A helical minibinder against an RNA-binding protein from Marinifilaceae

The surface that this binder covers runs along several helices of the target and onto a short strand. Leucines, isoleucines, valines and a tyrosine give it a nonpolar floor, interspersed with asparagines and charged side chains. The target is an RNA-binding protein from Marinifilaceae, and the sequence shown may be one domain of it.

Target sequence: MRRSNTKKIDELIRQVLKENNLDGRLKEYELVNSWEKVIGKSVANATTEIYIRNRKLFVKVRSSVIRNELIMIREGLIRALNREAQANIIDDIVVR

The binder has 92 residues and meets this surface mainly with its first two helices and the loop between them.

Starting binder sequence: MSLEEARKAALKALARFVIREYRALLRFLRSTGLSRRRQREQIREFFGLVMLMIKAIFRYFKRRSGEEDEFTEEDVYEAFREAISEVLREEQ

Here is the predicted structure of the unmutated complex.
């Protein structure tokens, strides 16, 4: 009974968020928050700007070496970040 | 479960979610080189999203309430604040 009611409430919340177009915004938020987990502490610490706009992740880093490394592994990063968000949130990463 | 009970349960579930996500946000911000201004912007955006979620819950239950279920948007915000306090006490 209690376990069944909890699942009904969780499903209700998911439905409400989806009906108000908030589920995607939440997953974008979760994707950005997973940055350090995916890229590691060193690159995360060098990151000075990170946000999503129009299905693109914009990232600014302090080091040209790090910037070049991110560009080279961009496709793998897209897959890893979307995997962490459990949804197809971004289709590109723009490194500045 | 009554409509009022379901509303309170939903707000408590949302409170647990918000607390967890806010803590994750703080861990993320500490790991980055974002400026204090950028960090404050991220926090502001997070709570903006939370407010939208609370409003969505209000609309969902208001649309389903009958004449006997009188409650306002402010009642929902207050119940959410109480749910936050309750969840935090359970963690001690």

Every structure and every change in binding described here is a computed prediction, unconfirmed by measurement. Each mutant is made from the parent sequence, the best design up to that point, and is compared with it. Edited residues always belong to the binder, and edits carry forward only when a mutant becomes the parent sequence.

With aspartate in place of Leu52, binding is predicted to be better. The leucine, on the second helix, rests against target Leu22. Aspartate keeps that contact and adds a salt bridge to target Arg25, which probably explains the gain. This mutant becomes the parent sequence.

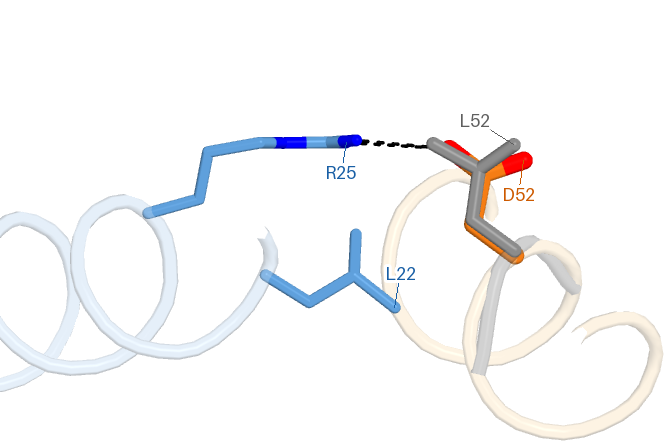
Aspartate in place of Leu52, with the old side chain gray, the new one orange, and target Leu22 and Arg25 blue. Throughout, dashed lines are the polar contacts of just the one model drawn; the discussion ignores those that don't recur across predictions.

The mutant with phenylalanine in place of Leu14, threonine in place of Leu25 and phenylalanine in place of Met53 is a weaker predicted binder than the parent sequence. Position 14 still only grazes target Ile13. Thr25 trades packing against target Tyr29 for hydrogen bonds to Tyr29 and Asn33, while Phe53 reaches target Ile13 and Val16 as well as Leu17 and Leu22. Added contacts need not mean a better fit, and the loss cannot be assigned to one edit.

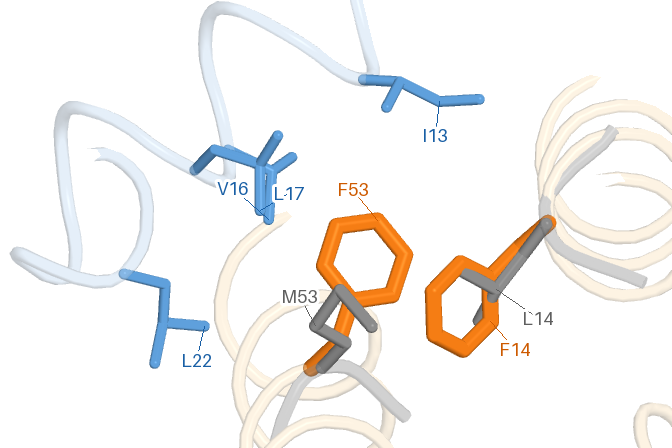
Phenylalanine in place of Met53 and of Leu14, with target Ile13, Val16, Leu17 and Leu22.

Putting phenylalanine in place of Leu25 and lysine in place of both Phe28 and Arg59 makes the modelled binding far worse. In the parent sequence, these residues respectively lie against target Tyr29, cover Val32 and Asn33, and hydrogen-bond to Asn20. The mutant cannot be placed reliably on the target, so its contacts are unknown. A charge beside nonpolar target Val32 is one possible cause.

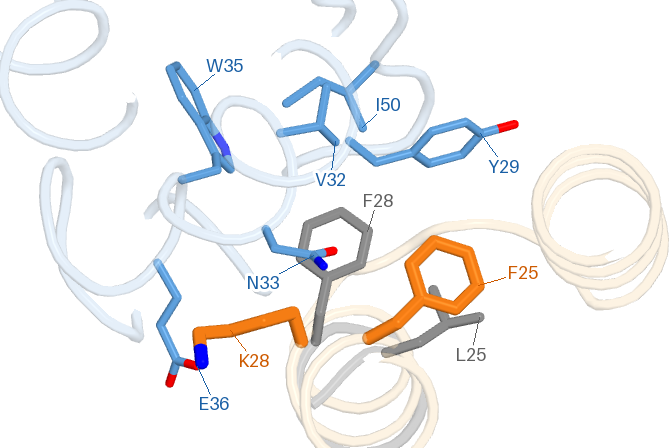
Lysine in place of Phe28 and phenylalanine in place of Leu25, with target Tyr29, Val32, Asn33 and their neighbours.

For alanine in place of Leu49, the predicted change in binding is a large decrease. The leucine sits against target Arg25 and Leu26, and without it no dependable arrangement of the complex emerges. A methyl group is presumably too small to fill this central site.

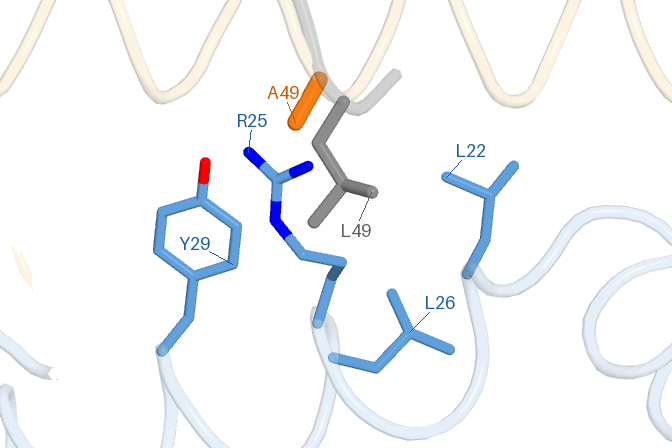
Alanine in place of Leu49, with target Leu22, Arg25, Leu26 and Tyr29.

If serine stands in place of Leu34, binding is expected to be poorer. This loop leucine lies on target Thr47 and Thr48 and shares a backbone hydrogen bond with Thr47. Serine only brushes them and the bond is lost, suggesting that a larger nonpolar side chain helps seat the loop.

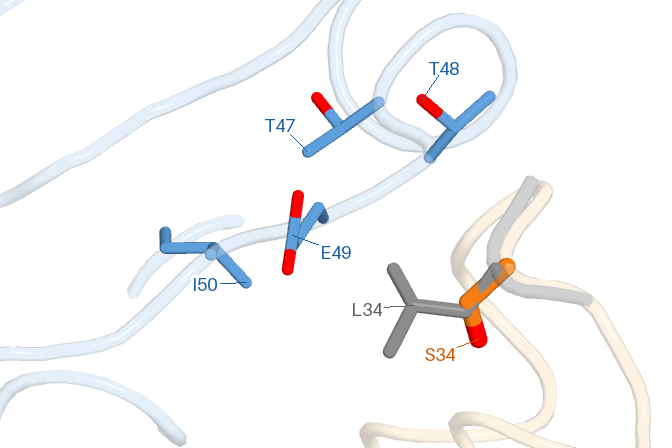
Serine in place of Leu34, with target Thr47, Thr48, Glu49 and Ile50.

The mutant with leucine in place of Phe17 is a stronger predicted binder than the parent sequence. Both side chains contact target Leu26, but other first-helix residues adjust: binder Glu21 settles against target Leu26 and Glu30, and binder Leu25 moves from target Tyr29 to Asn33. The smaller residue may let the helix sit more comfortably, although hydrogen bonds to target Tyr29 and Ile50 are lost. Leu17 joins Asp52 in the parent sequence.

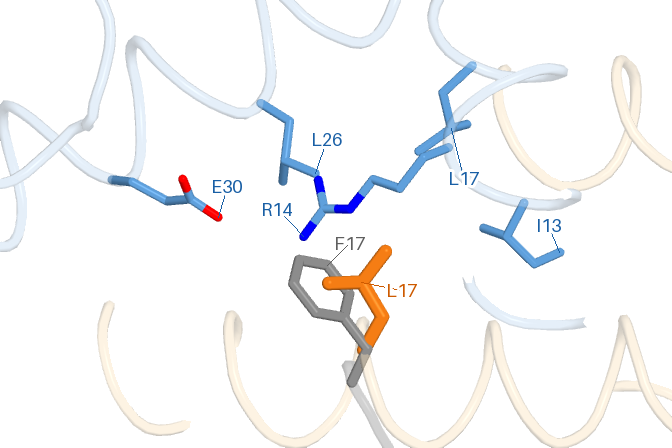
Leucine in place of Phe17, with target Ile13, Arg14, Leu17, Leu26 and Glu30.

Phenylalanine in place of Ser31 makes no real difference to computed binding. It preserves the contact with target Glu36 and the backbone hydrogen bond to Asn45. The ring also reaches target Lys41, without evident benefit.

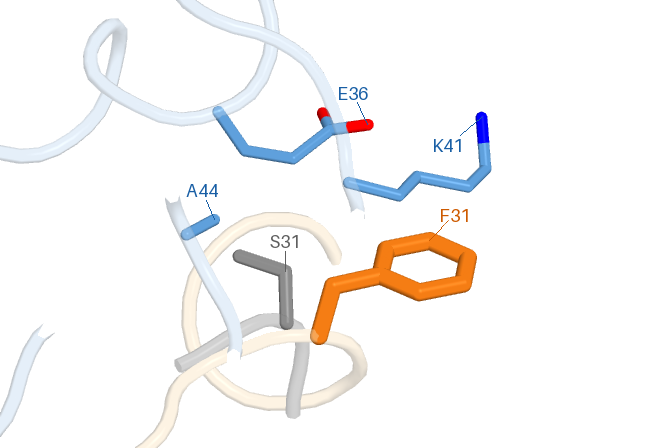
Phenylalanine in place of Ser31, with target Glu36, Lys41 and Ala44.

For glutamine in place of Arg38, tyrosine in place of Phe46 and isoleucine in place of Leu49, the prediction is a decrease in binding. Position 38 exchanges its salt bridge with target Glu49 for a hydrogen bond to the Thr48 backbone. Tyr46 meets target Tyr29 much as before, while Ile49 keeps target Arg25 and Tyr29 but loses Leu22 and Leu26. Either the missing charge pair or the reduced packing could be responsible.

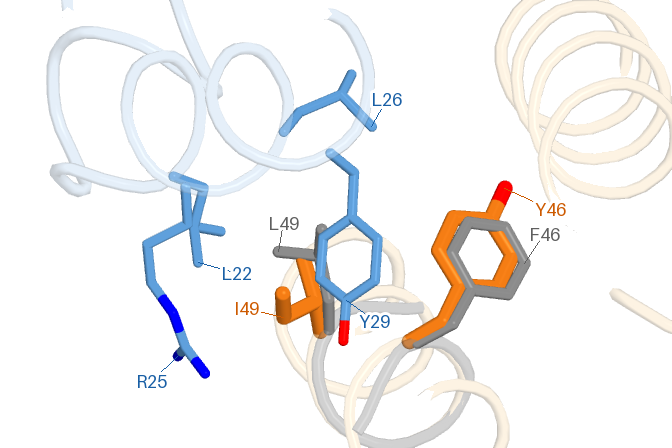
Isoleucine in place of Leu49 and tyrosine in place of Phe46, with target Leu22, Arg25, Leu26 and Tyr29.

With serine in place of Ala6, histidine in place of Ala10 and leucine in place of Ala13, binding is expected to be much poorer. The alanines lightly touch the target around Ile9 and Ile13. In the mutant, Ser6 has no stable partner, His10 grazes target Ile13, and Leu13 presses on target Ile9 and Leu12. The binder shifts, and its Ala9 and Ile57 lose their packing on target Ile9 and Ile13 respectively. This helix face may have little room for added bulk.

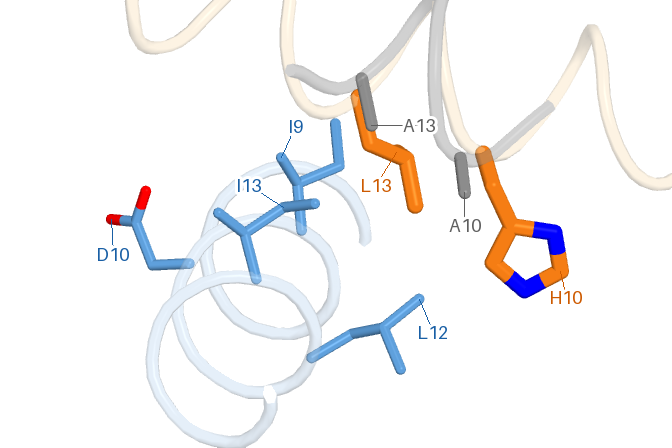
Leucine in place of Ala13 and histidine in place of Ala10, with target Ile9, Asp10, Leu12 and Ile13.

The mutant with phenylalanine in place of Tyr60 is about equal to the parent sequence in predicted binding. Either ring covers target Leu12 and Val16, so the hydroxyl appears dispensable.

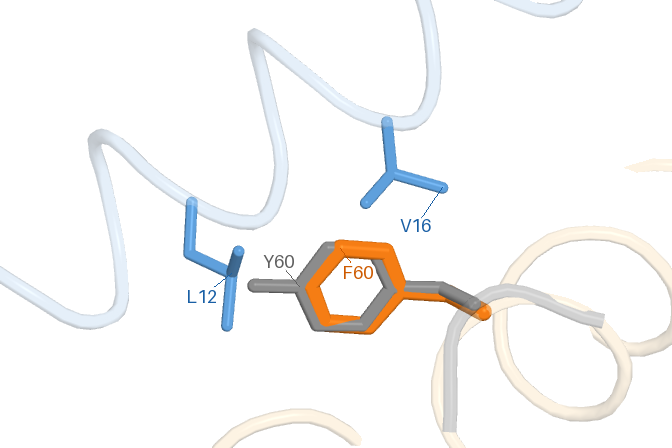
Phenylalanine in place of Tyr60, with target Leu12 and Val16.

Proline in place of Arg59 makes the modelled binding worse. The hydrogen bond to target Asn20 disappears, and neighbouring binder Ile57 and Tyr60 lose their packing on target Val16 and Leu12 respectively. Proline lacks the backbone hydrogen that a helix uses, so it may also distort this turn.

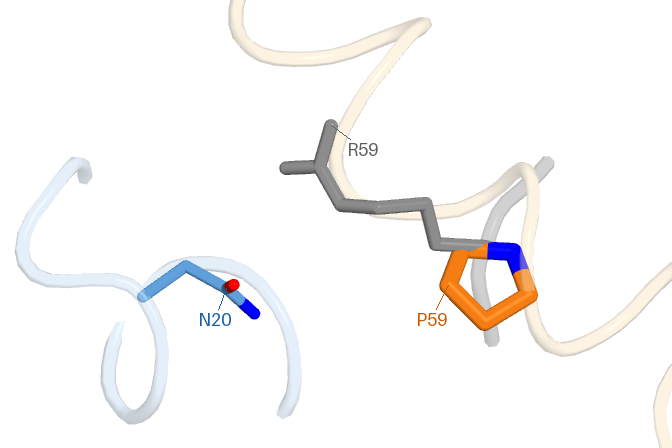
Proline in place of Arg59, with target Asn20.

For asparagine in place of Ala24, leucine in place of Phe28 and glycine in place of Glu45, the predicted change in binding is an increase. Asn24 lies against target Asn33, which alanine hardly reaches. Leu28 keeps target Val32 but gives up Asn33, Trp35 and Ile50, and position 45 stays marginal to target Tyr29. In the loop, binder Thr32 now meets target Ala44 and Thr47, and binder Leu34 meets Ile50. A better-seated loop may outweigh the lost contacts, but no single edit can take the credit. All three enter the parent sequence.

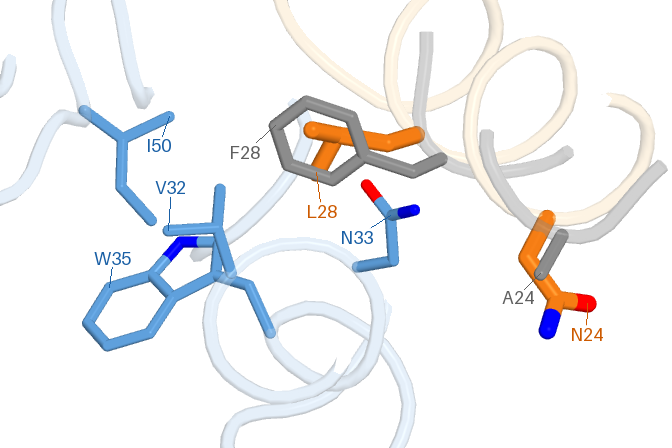
Leucine in place of Phe28 and asparagine in place of Ala24, with target Val32, Asn33, Trp35 and Ile50.

If methionine stands in place of Leu34, binding is expected to be comparable. Leucine now rests on target Thr48 and Ile50, whereas methionine only skims them. Serine also makes light contact here, so contacts alone do not explain why methionine fares better. Its size and nonpolar character may suffice.

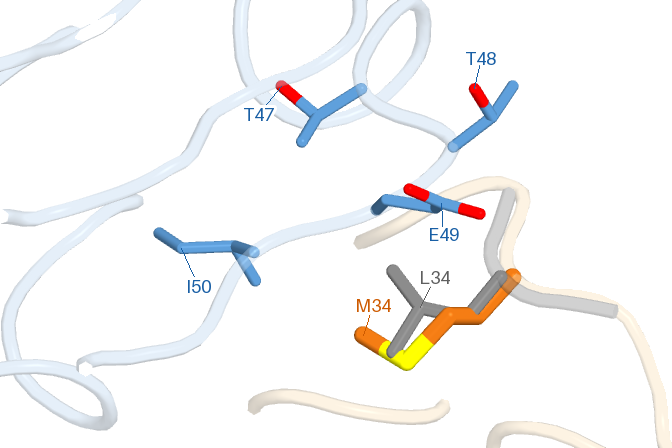
Methionine in place of Leu34, with target Thr47, Thr48, Glu49 and Ile50.

The mutant with lysine in place of Asn24, arginine in place of Ser31 and glutamine in place of Gly45 is a weaker predicted binder than the parent sequence. Lys24 still contacts target Asn33, Gln45 scarcely reaches target Tyr29, and Arg31 even adds a salt bridge to target Glu36. The contacts leave this loss unexplained.

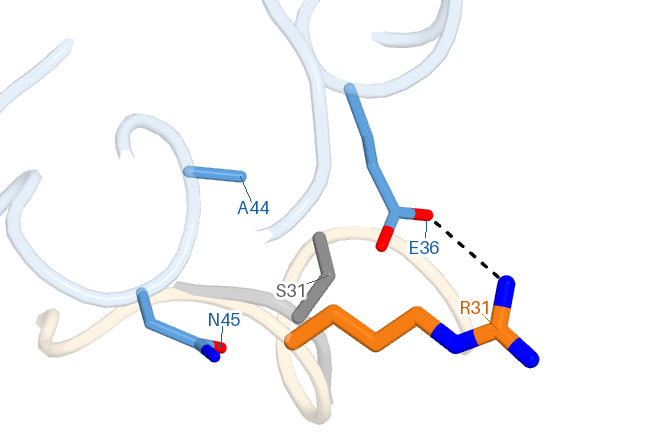
Arginine in place of Ser31, with target Glu36, Ala44 and Asn45.

Glycine in place of Ala6 leaves computed binding about the same. Only a glancing contact with target Ile9 is lost, and it probably contributes little.

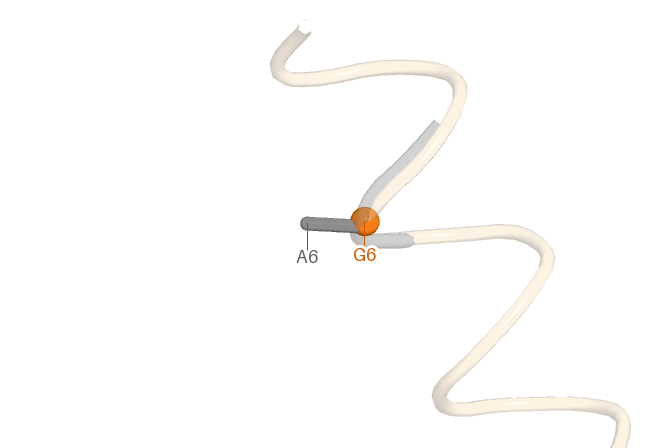
Glycine in place of Ala6, with no target residue near enough to be drawn.

For threonine in place of Glu21, alanine in place of Ser31 and valine in place of Ile57, essentially no change in binding is predicted. Thr21 removes a negative charge beside target Glu30, contacts Leu26 and makes a backbone hydrogen bond to Asn33. Ala31 keeps the contacts of serine, while the shorter Val57 draws back from target Ile13 and Val16. A gain and a loss may cancel.

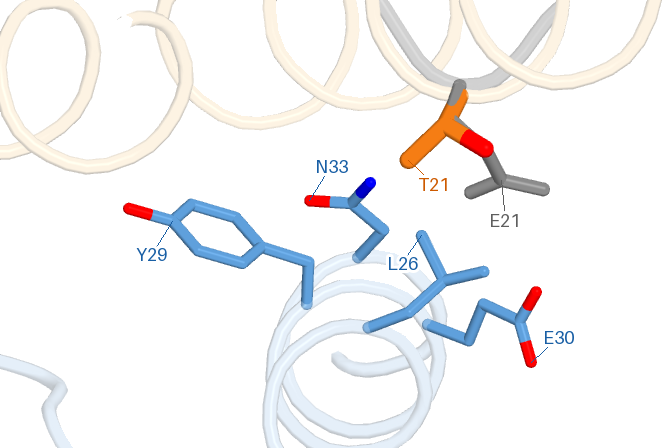
Threonine in place of Glu21, with target Leu26, Tyr29, Glu30 and Asn33.

Methionine in place of Ala56 makes the modelled binding far worse. Alanine fits against target Asn20, and methionine extends to Leu22 as well. Farther along the interface, binder Ser31 loses its packing on target Glu36, and binder Thr32 on Ala44 and Thr47. The long side chain may act as a wedge between closely fitted surfaces.

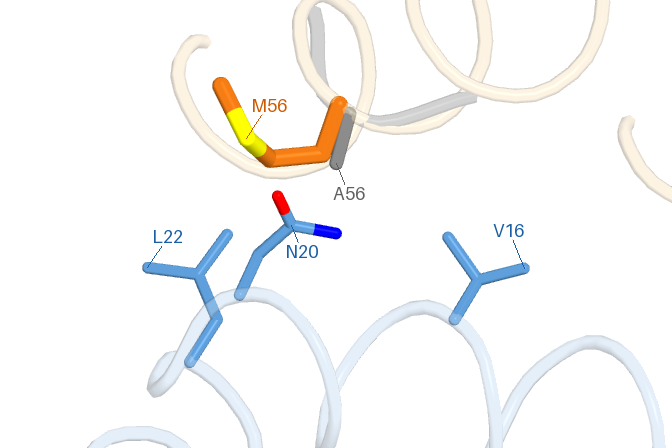
Methionine in place of Ala56, with target Val16, Asn20 and Leu22.

The best design overall carries leucine in place of Phe17, asparagine in place of Ala24, leucine in place of Phe28, glycine in place of Glu45 and aspartate in place of Leu52. It is predicted to bind far better than the starting sequence, and its interface is modelled with confidence.

Final binder sequence: MSLEEARKAALKALARLVIREYRNLLRLLRSTGLSRRRQREQIRGFFGLVMDMIKAIFRYFKRRSGEEDEFTEEDVYEAFREAISEVLREEQ

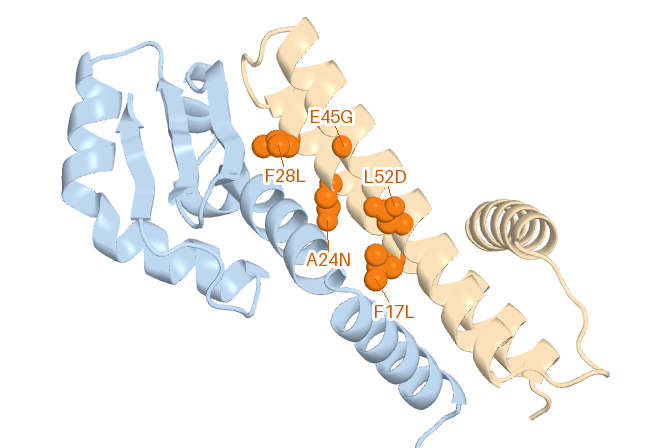
The final complex, with the target pale blue, the binder pale orange and the side chains that differ from the start as orange spheres.

The predictions favor a binder whose second helix sets Leu49 among target Leu22, Arg25, Leu26 and Tyr29, with Asp52 nearby to pair with target Arg25. They favor a small residue at binder position 56 and accept either tyrosine or phenylalanine at 60, over target Leu12 and Val16. The best design also retains nonpolar Phe46, Met53 and Ile57, along with Arg38 for target Glu49 and Arg59 for target Asn20, though the separate worth of these contacts is uncertain.

On the binder's first helix and loop, the predictions favor leucine over phenylalanine at 17, a sizeable nonpolar residue at 34, and Asn24 with Leu28 when accompanied by Gly45 on the second helix. Positions 6 and 31 allow some variation. The changes they disfavor are shrinking Leu49, enlarging Ala56, and putting serine at 34 or proline at 59. On the less direct evidence of combined edits, bulk at 10 and 13 and a charge at 28 are also best avoided.